Interviewer: Which surface of the target does this nanobody cover?

Designer: Mainly the strands of the chaperone NapD from Telmatospirillum, where hydrophobic side chains lie among charged ones. Every structure and outcome here is a computational prediction, not an assay result.

Interviewer: The target sequence is: MSPKGPTSVRIGKFVEEEHRRWRDEGANLCGVLVLADPDRAQGVGAALAAMPGIEVHRIEDDGRLIVTIEDTDEEWAGQILTRLPTVEGVLATSLVYHHCE

The starting nanobody, numbered sequentially rather than by an antibody scheme, is: QVQLVESGGGLVQPGGSLRLSCAASGSIYSLNLRGWYRQAPGKQRELVAHINSIGYTTYADSVKGRFTISRDNAKNTVYLQMNSLKPEDTAVYYCNENAFELSSSGKTLTYLGDSWGQGTQVTVSS

This is the structural model for those sequences.
């Protein structure tokens, strides 16, 4: 019997369905707003900046982080985007825009 | 500078519905992330929902399935339809916009800052 507690995160399913189209359209860049606890925002920023393909542009005092994600040799930006919610301290991720060249 | 004005808050019974509106005026940027946050007395402000310029949305887990964010770009207005309201939804709801500018090449994103409305009270009580 599978108990269930709280609902698991399903953000990646929606993004995954868009990813096939994105992947086929060429080089990708995503702008993302990441929300973290204000007390943890600097640590979240450091963790994100260590991920290949991610650049942290701004960390606000209230826990908002502005990041961009680009393709790497190993992963395309959509794959990286779906992993952001798994970073410790991330409360939410919101796509600002996606650009493909 | 964009100016945000909320409306639609009020007192409602548990299980009821309200629709919040947030009209934007002033210097309106086409690349933005609009949303709603809420703050109950003695608690930190928390995200309720975001919507980007082309309609993609994100919701807090506590409101999924009950709240719907939408936007009407012709009116520069974002809405929050709140159904099946619970006492724990009681809070001041704030409209928010994060504005961005994209370089002509499309490769550089500049964050232009945010704007907040003054807030509208939602009270869910029997």
């Amino acid at each position: 019997m599978s108990p269930k507690g709280p609902t698991s995160v399903r953000i990646g399913k929606f993004v995954e369905e868009e990813h096939r189209r994105w992947r086929d359209e060429g080089a990708n860049l995503c702008g993302v707003l990441v929300l973290a606890d204000p007390d943890r925002a600097q640590g979240v920023g450091a963790a994100l900046a260590a991920m290949p393909g991610i650049e942290v542009h701004r960390i606000e005092d209230d826990g908002r982080l502005i990041v961009t994600i680009e393709d790497t040799d190993e992963e395309w930006a959509g794959q990286i985007l779906t992993r952001l919610p798994t970073v410790e301290g991330v409360l939410a991720t919101s796509l600002v825009y996606h650009h493909c060249e | 500078q964009v100016q945000l004005v909320e409306s639609g808050g009020g007192l409602v019974q548990p299980g009821g519905s309200l629709r919040l509106s947030c009209a934007a005026s002033g210097s309106i940027y086409s690349l933005n992330l609009r949303g709603w946050y809420r703050q109950a007395p003695g608690k930190q402000r928390e995200l309720v929902a975001h919507i980007n310029s082309i309609g993609y949305t994100t919701y807090a887990d506590s409101v999924k399935g009950r709240f719907t964010i939408s936007r009407d770009n012709a009116k520069n207005t974002v809405y929050l339809q709140m159904n099946s309201l619970k006492p724990e939804d009681t809070a001041v709801y704030y409209c928010n916009e994060n504005a961005f500018e994209l370089s002509s090449s499309g490769k550089t994103l500049t964050y232009l800052g945010d704007s907040w409305g003054q807030g509208t009270q939602v009270t869910v009580s029997s």

The first step changes the binder's CDR3: Asn98 to Asp, Phe100 to Ile and Gly106 to Arg. What happens?

Designer: Asn98 touches target Leu33 and hydrogen-bonds to Arg64, Phe100 rests on target Ile66 and Val96, and Gly106 makes little contact. Predicted binding is weaker, so the parent sequence, the best so far, stays. Asp98 and Arg106 form salt bridges with target Arg64 and Glu101, but Ile100 loses Ile66. Lost packing may outweigh the charge pairs.

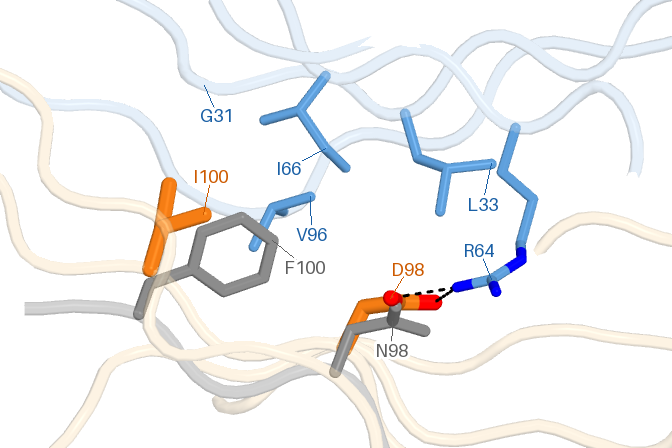
Asn98 to Asp and Phe100 to Ile near target Arg64, Ile66 and Val96, with old side chains gray, new ones orange and target residues blue. Only one of the repeated predictions is pictured each time, with dashes for its possible hydrogen bonds; the text counts only contacts that most of the models share.

Interviewer: What about Tyr56 to Leu, in CDR2?

Designer: Tyr56 lies against target Phe14 and Leu95. Predicted binding is about the same, and the parent sequence stays. Leucine only grazes Leu95, suggesting that the ring's contacts contribute little.

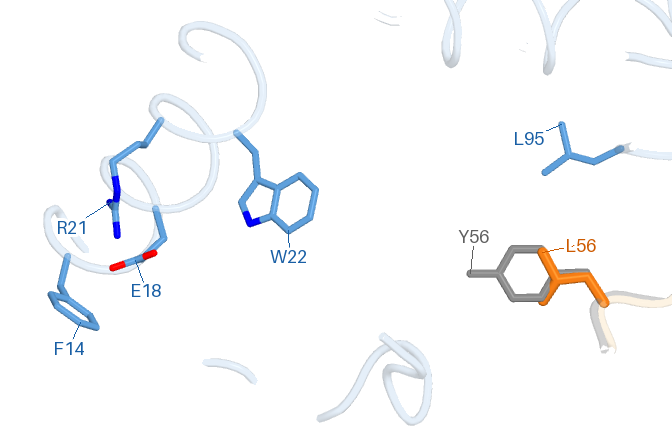
Tyr56 to Leu near target Phe14 and Leu95.

Interviewer: And His50 to Phe, Asn52 to Tyr and Leu109 to Ile?

Designer: In CDR2, His50 hydrogen-bonds to target Ser94 and Asn52 to the Leu95 backbone. In CDR3, Leu109 touches target Thr68 and Tyr97. This is a large predicted loss, and it is dropped. No reliable pose emerges. Bulky rings may disrupt the hydrogen bonds, but no single replacement can be blamed.

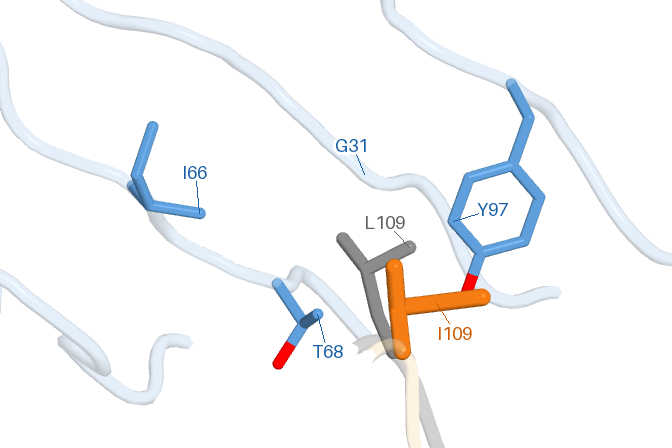
Leu109 to Ile, overlaid on the parent pose, near target Thr68 and Tyr97.

Interviewer: Suppose Leu109 to Ile comes with Asp114 to Val.

Designer: Leu109 has those same contacts, while CDR3's Asp114 forms a salt bridge with target Arg64 but sits near the negative Asp62. The pair is predicted to strengthen binding and enters the parent sequence. Ile109 keeps both neighbors, Val114 touches Arg64, and framework Tyr37 reaches target Leu35. Relieving charge repulsion may help, though neither replacement is isolated.

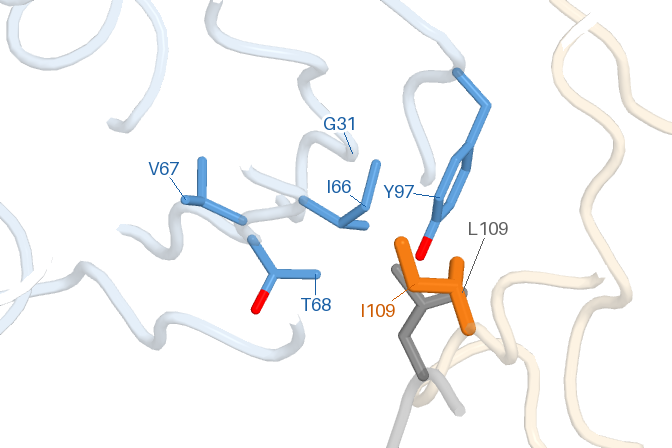
Leu109 to Ile near target Ile66, Thr68 and Tyr97.

Interviewer: What does Asn98 to Asp do alone?

Designer: Asn98 still touches target Leu33 and hydrogen-bonds to Arg64. The result is a predicted gain, carried forward. Asp98 forms a salt bridge with Arg64, which also gains a hydrogen bond from binder Tyr37, though it loses contacts with binder Tyr111 and Val114. A negative partner probably suits this arginine, a benefit the first step's other replacements may have masked.

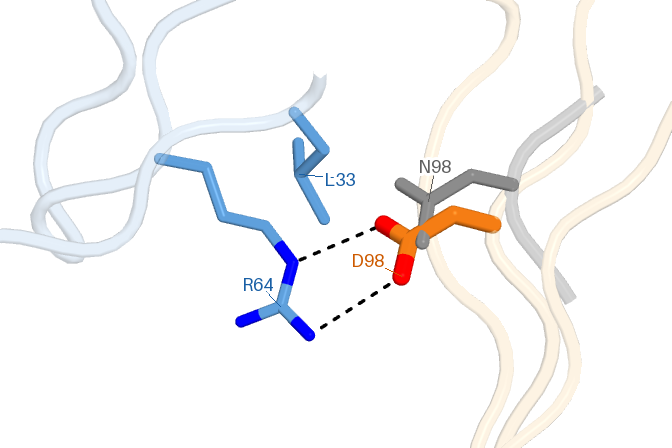
Asn98 to Asp near target Leu33 and Arg64.

Interviewer: How does Tyr111 to Leu fare, in CDR3?

Designer: Tyr111 covers target Glu60 and Ile66. Predicted binding weakens, so tyrosine stays. Leucine touches both too, so the contacts don't readily explain it; a broad ring may simply fit better.

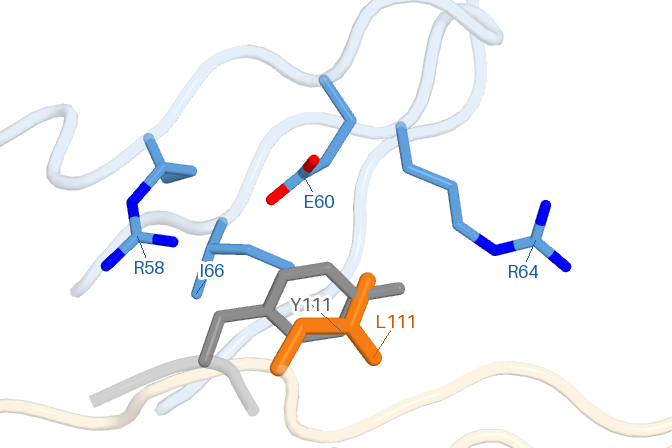
Tyr111 to Leu near target Glu60 and Ile66.

Interviewer: Take Ile54 to Thr and Gly55 to Ser in CDR2, with Leu102 to Arg in CDR3.

Designer: Ile54 brushes target Gly5, Gly55 has no stable contact, and Leu102 leans on target Tyr97. Predicted binding is stronger, and all three join the parent sequence. Arg102 stays on Tyr97, while Thr54 and Ser55 make no lasting contact. The pose shifts: binder Asn52 gains a hydrogen bond to the target's Val96 backbone, Lys107 reaches target Leu29, and Thr58 loses its hydrogen bonds. The reseating may explain the gain, with credit undivided.

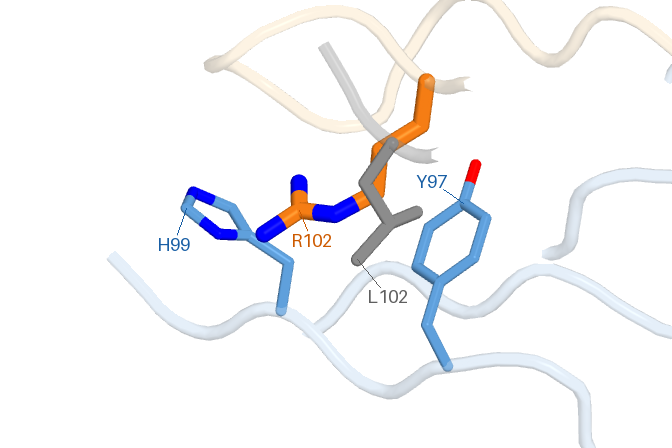
Leu102 to Arg near target Tyr97 and His99.

Interviewer: And Gly106 to Tyr?

Designer: Gly106 now hydrogen-bonds through its backbone to target Tyr97. Predicted binding is essentially unchanged, so glycine remains. Tyrosine keeps that bond and touches target Leu29, Tyr97 and His99, so extra contact need not bring a benefit.

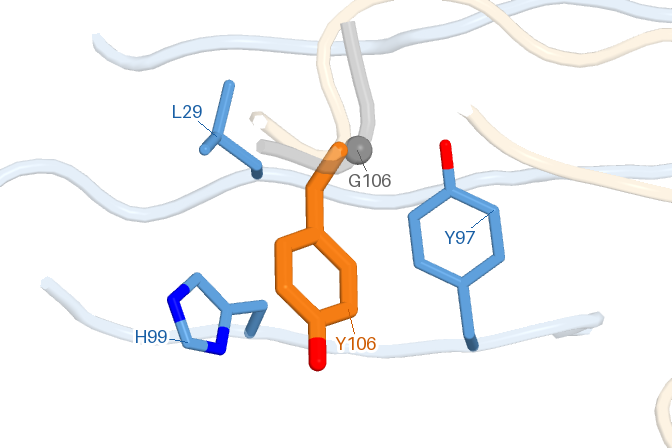
Gly106 to Tyr near target Leu29, Tyr97 and His99.

Interviewer: What of Leu33 to Thr in CDR1, with Ser104 to Gly in CDR3?

Designer: The binder's Leu33 nestles against the target's Leu33, Ser94 and Val96, while Ser104 skims target His99. Predicted binding is much weaker, and neither is kept. Threonine hardly reaches those neighbors, Gly104 has no steady partner, and binder His50 loses its hydrogen bond to Ser94. Lost hydrophobic packing is the likelier cause.

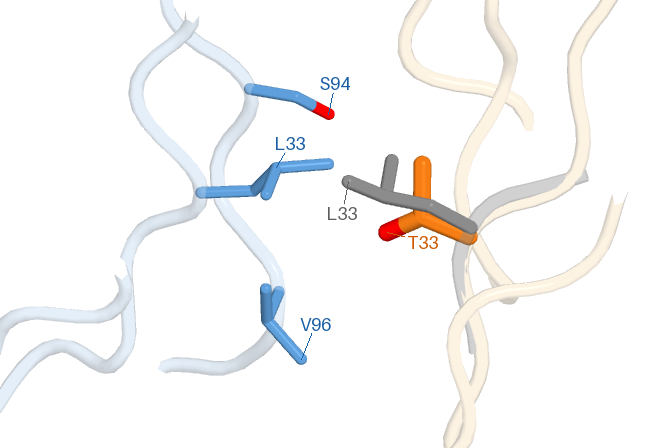
Leu33 to Thr, with the old binder overlaid on the new pose, near target Leu33, Ser94 and Val96.

Interviewer: How about His50 to Ser with Tyr56 to His?

Designer: His50 packs against and hydrogen-bonds to target Ser94. Tyr56 now touches target Glu18 and Leu95 and hydrogen-bonds to His19. Predicted binding holds level, and the parent sequence stands. Ser50 preserves the Ser94 bond, which may matter more than bulk, while His56 retains only Leu95.

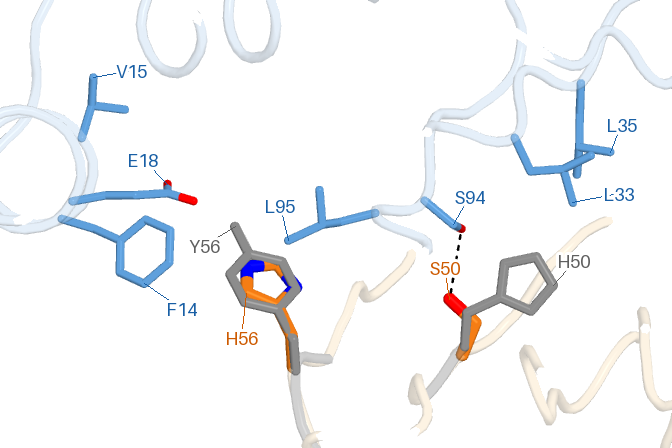
His50 to Ser and Tyr56 to His near target Glu18, Ser94 and Leu95.

Interviewer: What follows from Gly106 to Asp and Tyr111 to Pro?

Designer: Gly106 bonds to target Tyr97, and Tyr111 covers target Glu60 and Ile66. A large predicted loss rules the pair out. Asp106 loses its bond, Pro111 trades Glu60 for Arg58, and binder Tyr37 and Asp98 lose contacts with target Arg64. Proline's constrained backbone may distort the loop, although aspartate could contribute.

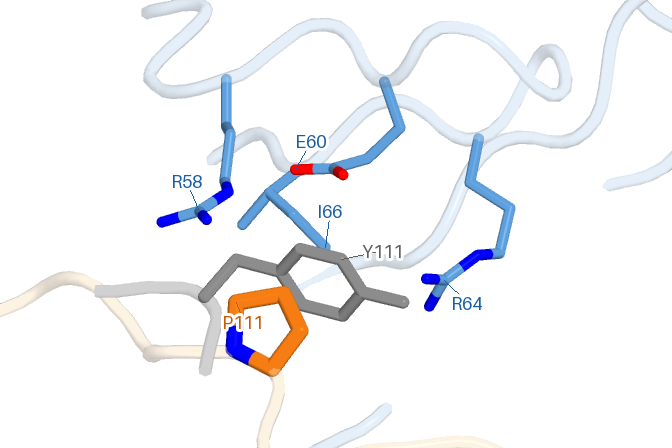
Tyr111 to Pro near target Arg58, Glu60 and Ile66.

Interviewer: And Ser105 to Ala with Tyr111 to Asn?

Designer: In CDR3, Ser105's backbone hydrogen-bonds to target His99, and Tyr111 spans Glu60 and Ile66. The step is predicted to weaken binding and is discarded. Ala105 loses the bond, and Asn111 touches only Ile66. A small polar side chain probably covers this patch poorly, though both replacements may count.

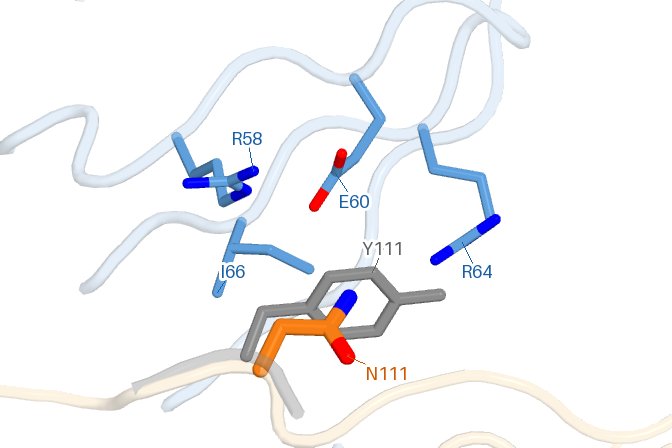
Tyr111 to Asn near target Glu60 and Ile66.

Interviewer: Consider Tyr56 to Arg, Arg102 to Lys and Ser105 to Phe.

Designer: Tyr56 contacts target Glu18, His19 and Leu95, Arg102 rests on target Tyr97, and Ser105 bonds to target His99. There is no clear predicted change, so the parent sequence stays. Lys102 keeps Tyr97, Arg56 just brushes Leu95, and Phe105 loses its bond. The lost contacts appear dispensable.

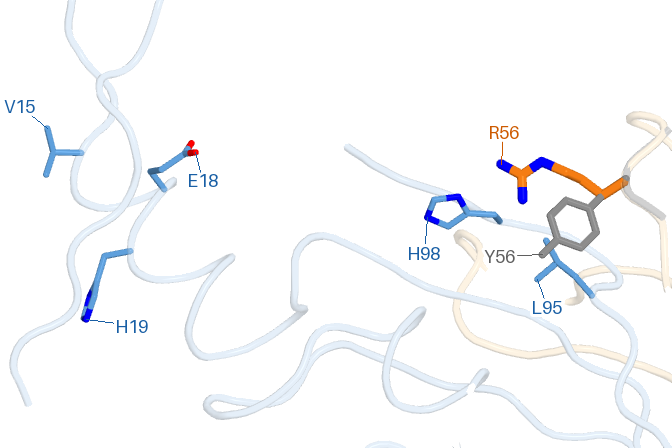
Tyr56 to Arg near target Glu18, His19 and Leu95.

Interviewer: What about Leu33 to Phe, Tyr56 to Val and Tyr111 to Arg?

Designer: Binder Leu33 sits on target Leu33, Ser94 and Val96, Tyr56 on Glu18 and Leu95, and Tyr111 on Glu60 and Ile66. Predicted binding is far weaker, and all are dropped. The pose is too uncertain to read contacts. Crowding at 33 or losing the ring at 111 is plausible.

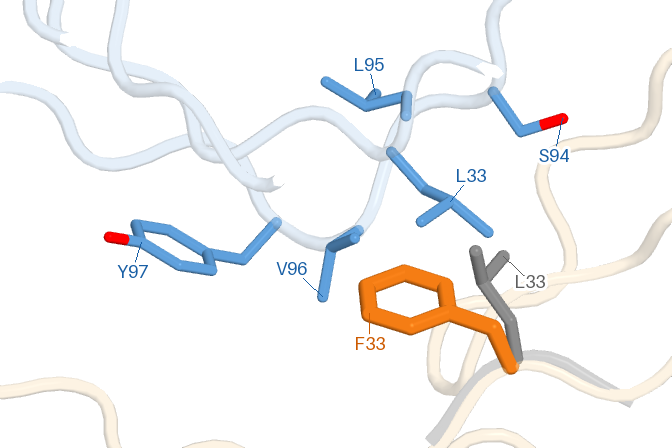
Leu33 to Phe, overlaid on the parent pose, near target Leu33, Ser94 and Val96.

Interviewer: And Tyr56 to His with Thr58 to Asp, both in CDR2?

Designer: Tyr56 meets target Glu18, His19 and Leu95, while Thr58 lightly touches target Thr93, Ser94 and Leu95. Predicted binding is comparable, leaving the parent sequence in place. His56 keeps Leu95, and Asp58 touches Ser94 and hydrogen-bonds to the Leu95 backbone. Burying a charge might offset that new bond.

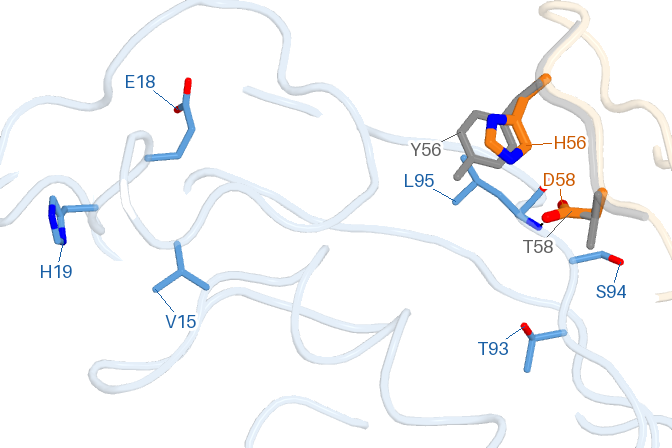
Tyr56 to His and Thr58 to Asp near target His19, Ser94 and Leu95.

Interviewer: What happens with Leu33 to Asn and Asp98 to Arg?

Designer: Binder Leu33 fills the patch around target Val96, and Asp98 pairs with target Arg64. The predicted loss is large, and neither is adopted. No dependable pose remains. A polar group on that patch and a positive charge facing Arg64 could each be costly.

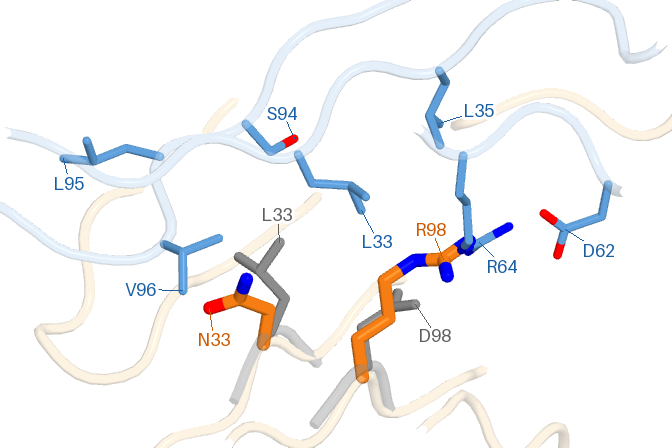
Leu33 to Asn and Asp98 to Arg, overlaid on the parent pose, near target Leu33, Arg64 and Val96.

Interviewer: And Gly106 to Thr with Tyr111 to Val?

Designer: Gly106 bonds to target Tyr97, and Tyr111 lies across Glu60 and Ile66. Predicted binding is weaker, so both are set aside. Thr106 loses the bond, and Val111 reaches only Ile66. Either could matter, though the result again fits a preference for tyrosine at 111.

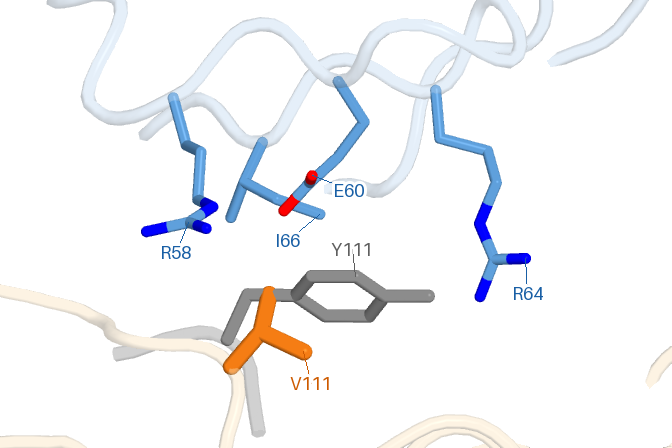
Tyr111 to Val near target Glu60 and Ile66.

Interviewer: Which design is best overall?

Designer: The one carrying Thr54, Ser55, Asp98, Arg102, Ile109 and Val114. Its predicted binding is far stronger than the starting nanobody's, with a confidently modelled interface.

Its sequence is: QVQLVESGGGLVQPGGSLRLSCAASGSIYSLNLRGWYRQAPGKQRELVAHINSTSYTTYADSVKGRFTISRDNAKNTVYLQMNSLKPEDTAVYYCNEDAFERSSSGKTITYLGVSWGQGTQVTVSS

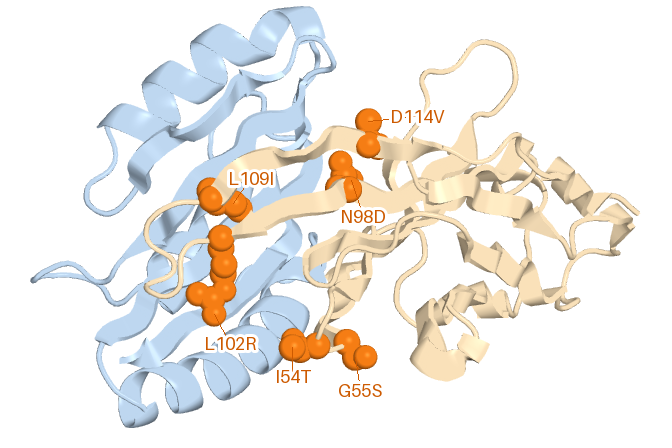
The final complex, with the target pale blue, the binder pale orange and side chains that differ from the start as orange spheres.

Interviewer: What does this target want from a binder?

Designer: The predictions favor hydrophobic cover for its strands: binder Leu33 against target Leu33 and Val96, Phe100 on Ile66 and Val96, Ile109 by Thr68 and Tyr97, and Tyr111 across Glu60 and Ile66. They favor an acidic residue at binder position 98 facing Arg64, and hydrogen bonds from positions 50 and 52 to target Ser94 and the neighboring backbone. Binder position 56 tolerates varied side chains.

They disfavor replacing Tyr111. With less certainty, since these replacements come in groups, they also argue against changing binder Leu33, shrinking Phe100, putting bulky rings at 50 and 52, or setting a like charge near target Arg64 or Asp62.